The starting design is a nanobody set against a Sphingomonas TonB family C-terminal domain-containing protein, with its CDR3 loop lying across a strand and a helix of the target. All structures and binding outcomes here are computed, and none has been measured.

The target's sequence is MGSLMLVALAGAAVTYSGPTPIGDPLTWISWADYPSAALNAAKEGRTEIEISVDPTGHAARCRTVTSSGVTILDQMACAAFARRGKWEPTLDMAGKPIFAIYRQRVSWRLGNGQREAAITPPDMEVEVAKLPVPAADAKVVVRQIQRSDGSQETCDVVKPSPSAALNRAAYTVGAQLTATEPIGDAAGQLVRGARWRTIEFVEKGATPPSK

The nanobody, numbered sequentially along its chain, starts as QVQLVESGGGLVQPGGSLRLSCAASGSISSIYAMGWYRQAPGKQRELVAHITSGGSTNYADSVKGRFTISRDNAKNTVYLQMNSLKPEDTAVYYCNEMGRYRLGGGYIPLDIGDSWGQGTQVTVSS

In CDR3, R100 pairs with the target's strand at E127, while Y101, L110 and I112 cover a largely nonpolar surface on the strand and helix. The binder's E97 forms a salt bridge with target K204. This design is the current lead until another beats it.

Binder Y101 packs against target M124, V126 and V173 and hydrogen-bonds to Q176; I112 rests on target V128, and D114 on P132 and A165. Does Y101→N/I112→R/D114→A help or hurt? It hurts predicted binding badly, and no reliable pose emerges. Losing a ring and putting a charge against valine could both spoil nonpolar packing.

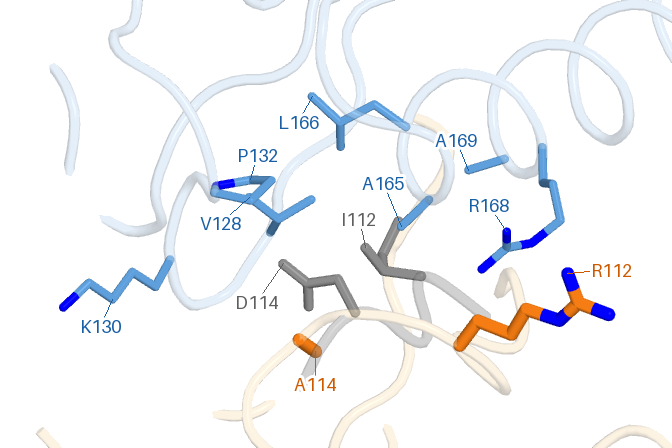
I112→R/D114→A, overlaid on the earlier pose near target V128, P132 and A165, with old side chains gray, new ones orange and target residues blue. Each close-up shows one of several predicted models, with close polar atoms joined by dashes; only those that persist from model to model count as bonds in the text.

In CDR1, I31 only grazes target K204, while Y101 spans strand and helix. What does I31→L/Y101→S do to binding? It is predicted to impair it severely, leaving the placement uncertain. The likelier cause is serine, which is too small and polar to replace the ring.

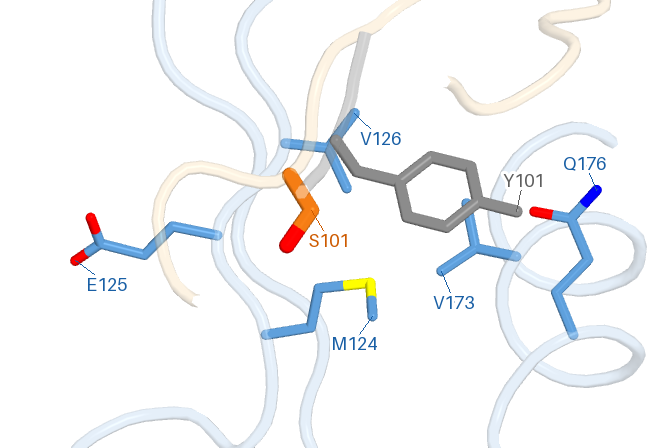
Y101→S beside target M124, V126, V173 and Q176.

Binder S30 brushes target K204, and I112 sits on target V128. How does S30→Y/I112→R compare with the current lead? It probably underperforms by far, with no dependable pose. Arginine at 112 plausibly suits this greasy spot poorly, though the tyrosine may contribute.

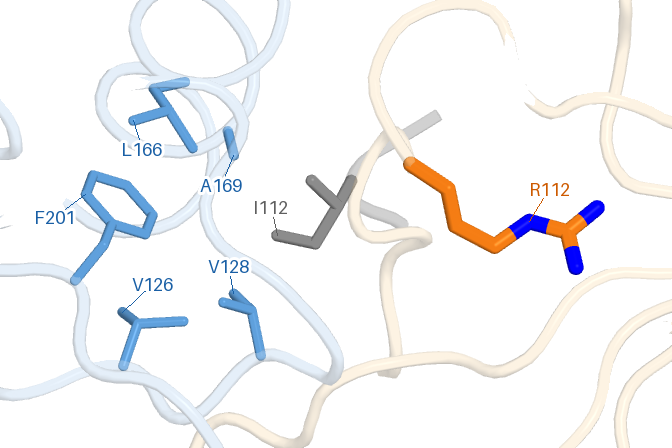
I112→R, overlaid on the earlier pose near target V126, V128 and L166.

Binder S30 and I31 lie at the fringe by target K204, and D114 meets target P132 and A165. Does S30→H/I31→Q/D114→Y outperform the current lead? No, it is predicted to fall far short, without settling into a pose. Tyrosine may crowd the start of the helix, but the three mutations cannot be separated.

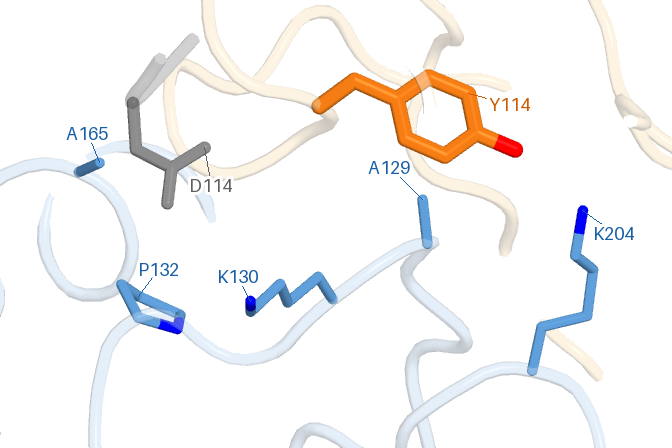
D114→Y, overlaid on the earlier pose near target P132 and A165.

Binder Y101 covers target M124, V126 and V173, and D114 touches target P132 and A165. Does Y101→V/D114→V improve or worsen binding? It worsens it greatly in the prediction, and no convincing complex forms. Valine is nonpolar but short, so position 101 may need reach as well as hydrophobicity.

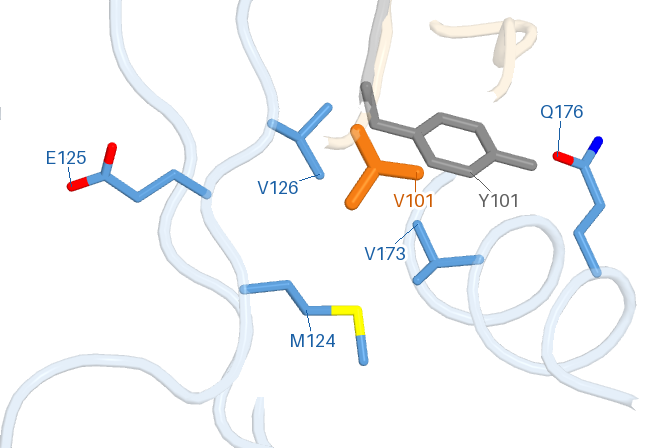
Y101→V beside target M124, V126 and V173.

Binder R100 holds target E127 through a backbone hydrogen bond, packing and a salt bridge. Y101 covers the neighboring patch, and G113 skims target A165 and R168. Does R100→I/Y101→N/G113→K help or hurt? It is expected to hurt heavily, and the pose is unresolved. Isoleucine cannot form the salt bridge, asparagine lacks the ring, and lysine may be repelled by target R168.

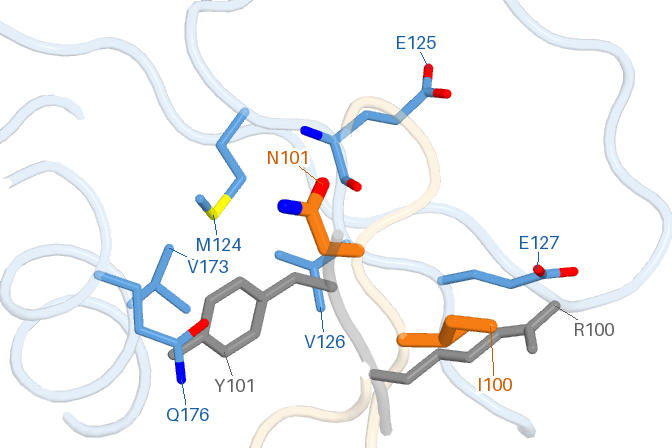
R100→I/Y101→N beside target V126, E127 and V173.

Binder L110 packs against target V126, A169, T172 and V173. D111 lightly meets target A169, and G113 skims A165 and R168. What does L110→V/D111→E/G113→S do to binding? It improves predicted binding and becomes the current lead. V110 keeps only target A169 and T172, while E111 and S113 make slight contact with the helix. The pose shifts: binder E97 loses its salt bridge, but Y32 now packs on target E127 and V128 and hydrogen-bonds to the K204 backbone. The smaller valine may let the nanobody settle differently, though no mutation is tested alone.

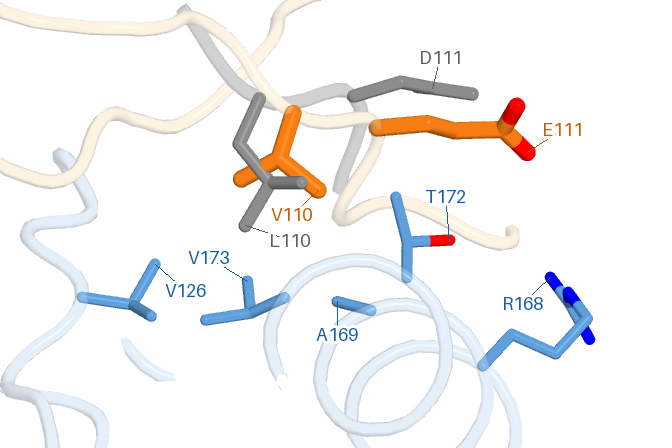
L110→V/D111→E beside target R168, A169 and T172.

Binder I112 still rests on target V128, and S113 grazes target A165 and R168. How does I112→V/S113→A compare with the current lead? It probably matches it, so neither mutation is kept. V112 and A113 make the same contacts as before, suggesting that valine is large enough here. Binder D114 loses the current lead's hydrogen bond to the target A165 backbone and salt bridge with R168, at no evident net cost.

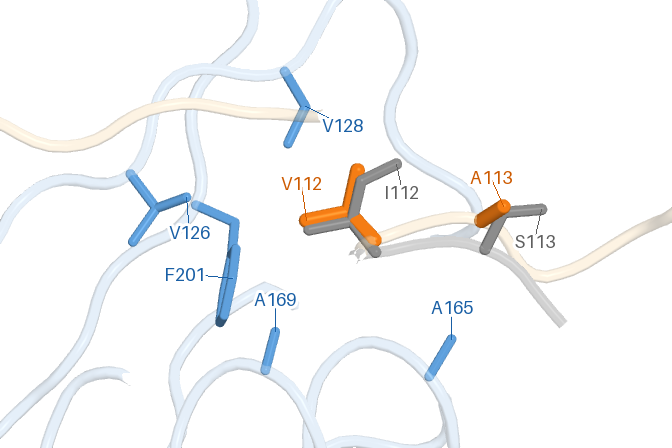
I112→V/S113→A beside target V128 and A165.

Binder Y32 packs on target E127, V128 and A206 and hydrogen-bonds to the K204 backbone; P109 has no consistent contact. Does Y32→F/P109→F outperform the current lead? Yes, it is predicted to, and both mutations carry forward. F32 packs against target E127, V128 and K204, so the ring seems to matter more than the hydroxyl. F109 makes no lasting contact, leaving any contribution from it unexplained.

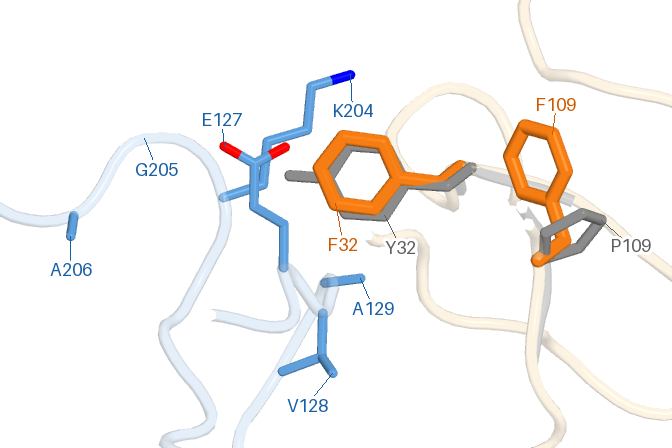
Y32→F/P109→F, with target E127, V128 and K204.

Binder F32 lies against target E127, V128 and K204, and R100 pairs with E127. Does F32→Y/R100→Y improve or worsen binding? It sharply worsens predicted binding, and no trustworthy pose remains. Tyrosine at 32 was accommodated earlier, so suspicion falls on losing the arginine's charge pair.

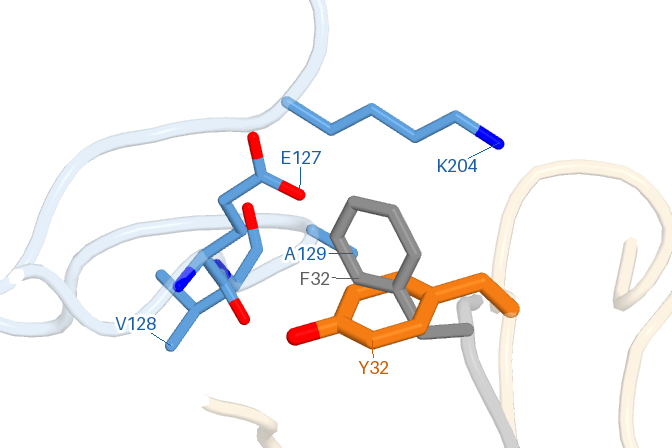
F32→Y, overlaid on the earlier pose near target E127, V128 and K204.

Binder I31 now just reaches target A129, and I112 packs on target V128. Does I31→F/I112→V help or hurt? It helps, by the prediction, and this design becomes the current lead. F31 packs against target A129, while V112 keeps V128. Since valine brought no gain in its earlier pairing, the broader ring at 31 is the likelier source.

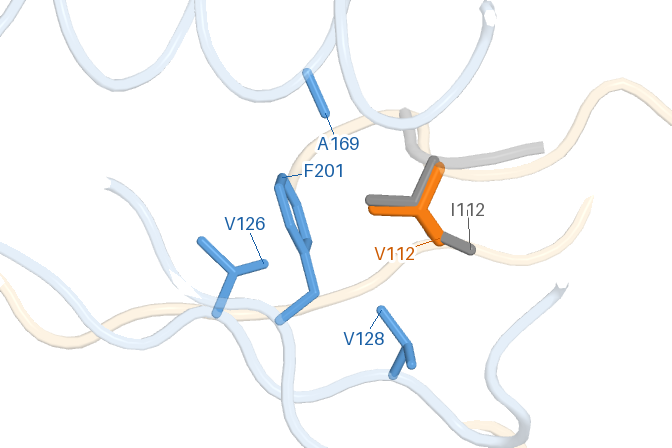
I112→V beside target V126, V128 and F201.

Binder E97 grazes target A129, and E111 now forms a salt bridge with target R168. What does E97→Y/E111→Q do to binding? It strongly impairs predicted binding. The nanobody adopts another pose, with Y97 packing against and hydrogen-bonding to target N112, and Q111 bonding to the target G111 backbone. Neutralizing the glutamate may weaken the hold on the helix, or the tyrosine may not fit the original site.

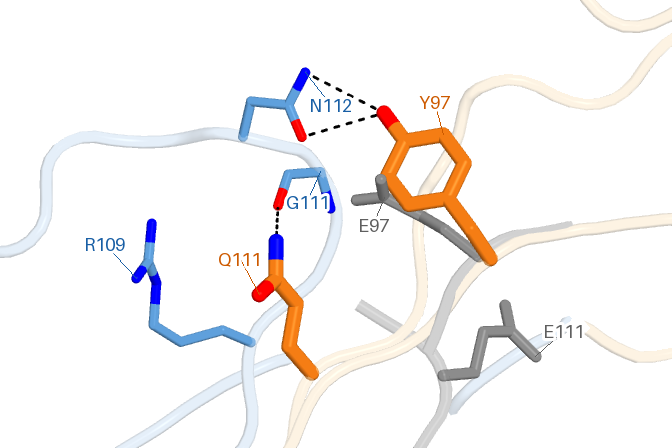
E97→Y/E111→Q, with the old binder overlaid on the new pose near target R109, G111 and N112.

Binder S30 has a backbone hydrogen bond with target K204, and F31 rests on target A129. How does S30→F/F31→W compare with the current lead? It probably underperforms. F30 bonds backbone to backbone with target A206 and packs on P208, and binder F32 gains target G205 and A206, but W31 only brushes A129 and A206. The added bulk may draw CDR1 toward the target's tail at the expense of packing on A129.

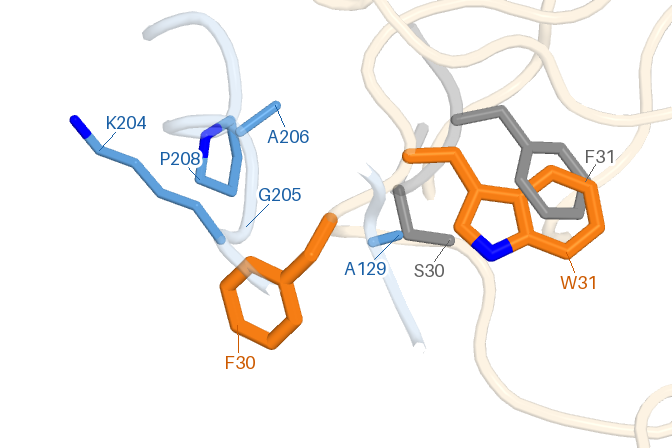
S30→F/F31→W beside target A129, K204, A206 and P208.

Binder S29 skims target K204, R100 grips target E127, and Y107 grazes that same glutamate. Does S29→Y/R100→K/Y107→R outperform the current lead? No, it is predicted to do far worse, in a different pose. K100 moves to target L26, I29 and W31, R107 sits near the like charges of target R46 and R105, and Y29 finds no regular partner. Positive charge alone may not suffice at 100, although the other mutations cloud that inference.

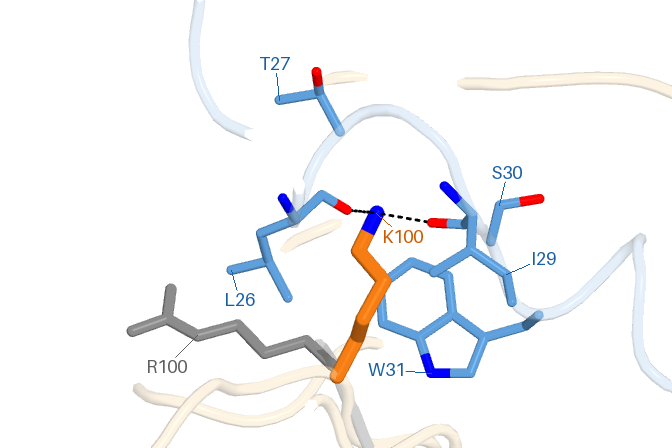
R100→K, with the old binder overlaid on the new pose near target L26, I29 and W31.

Binder Y101 still covers target M124, V126 and V173, whereas I108 has no stable contact. Does Y101→N/I108→Y improve or worsen binding? Modelled binding is much worse, with no clear placement. A ring added at 108 evidently fails to make up for the one removed from the nonpolar patch.

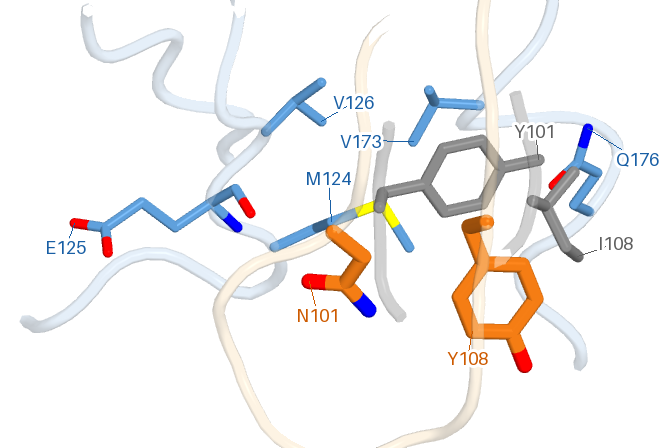
Y101→N/I108→Y, with target M124, V126 and V173.

Binder R100 pairs with target E127, Y101 fills the adjacent patch, and V110 meets target A169 and T172. Does R100→V/Y101→N/V110→I help or hurt? It is predicted to hurt greatly. The nanobody relocates, putting V100 on target L26 and W31, N101 loosely by L26 and R115, and I110 against W108 and its surroundings. Losing both the salt bridge and the ring probably releases the original site.

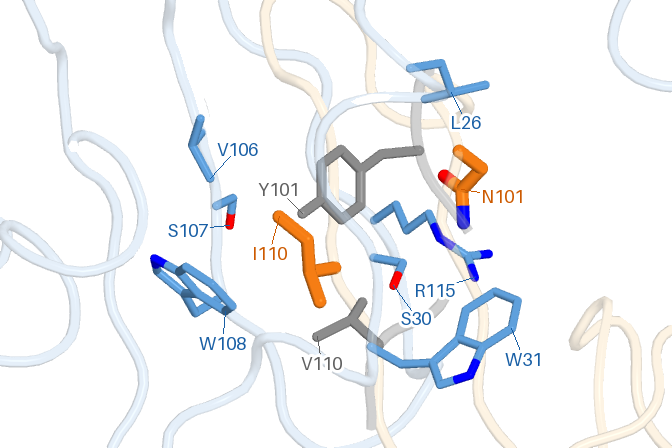
Y101→N/V110→I, with the old binder overlaid on the new pose near target L26, W31 and W108.

Binder F32 packs on target E127, V128 and K204, G99 just touches E127, and Y101 lies over target M124, V126 and V173. What does F32→I/G99→W/Y101→Q do to binding? It impairs predicted binding drastically, and no credible pose is found. Two packing rings disappear, and tryptophan may not fit where glycine sat.

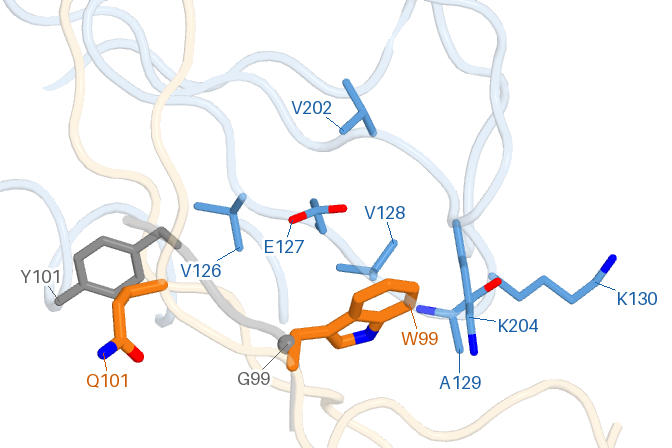
G99→W/Y101→Q, overlaid on the earlier pose near target V126, E127 and V128.

The best design overall carries I31→F/Y32→F/P109→F/L110→V/D111→E/I112→V/G113→S. It is predicted to bind far better than the starting design, with a confidently modelled interface.

Its sequence is QVQLVESGGGLVQPGGSLRLSCAASGSISSFFAMGWYRQAPGKQRELVAHITSGGSTNYADSVKGRFTISRDNAKNTVYLQMNSLKPEDTAVYYCNEMGRYRLGGGYIFVEVSDSWGQGTQVTVSS

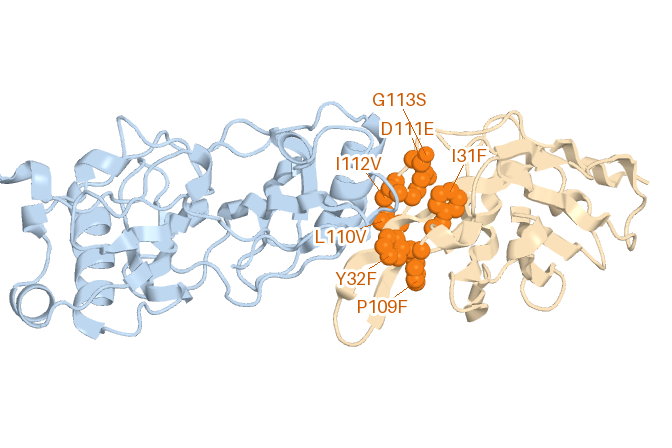
The whole final complex, with the target pale blue, the binder pale orange and side chains that differ from the start as orange spheres.

The predictions favor a binder that covers the target's nonpolar strand and helix surface and pairs with the charges beside it. They favor arginine at binder position 100 for target E127, and tyrosine at 101 over target M124, V126 and V173. Every design replacing either fares far worse, though always with other mutations present. Compact valines at 110 and 112 suit target A169, T172 and V128, while binder E111 and D114 complement target R168. In CDR1, phenylalanines at 31 and 32 pack on target A129 and on E127, V128 and K204, with S30 adding a backbone hydrogen bond to K204.

The predictions argue against small or polar replacements at binder position 101, arginine at 112, loss of the acid at 111 and extra bulk at 30 and 31 together, each inferred from combined mutations.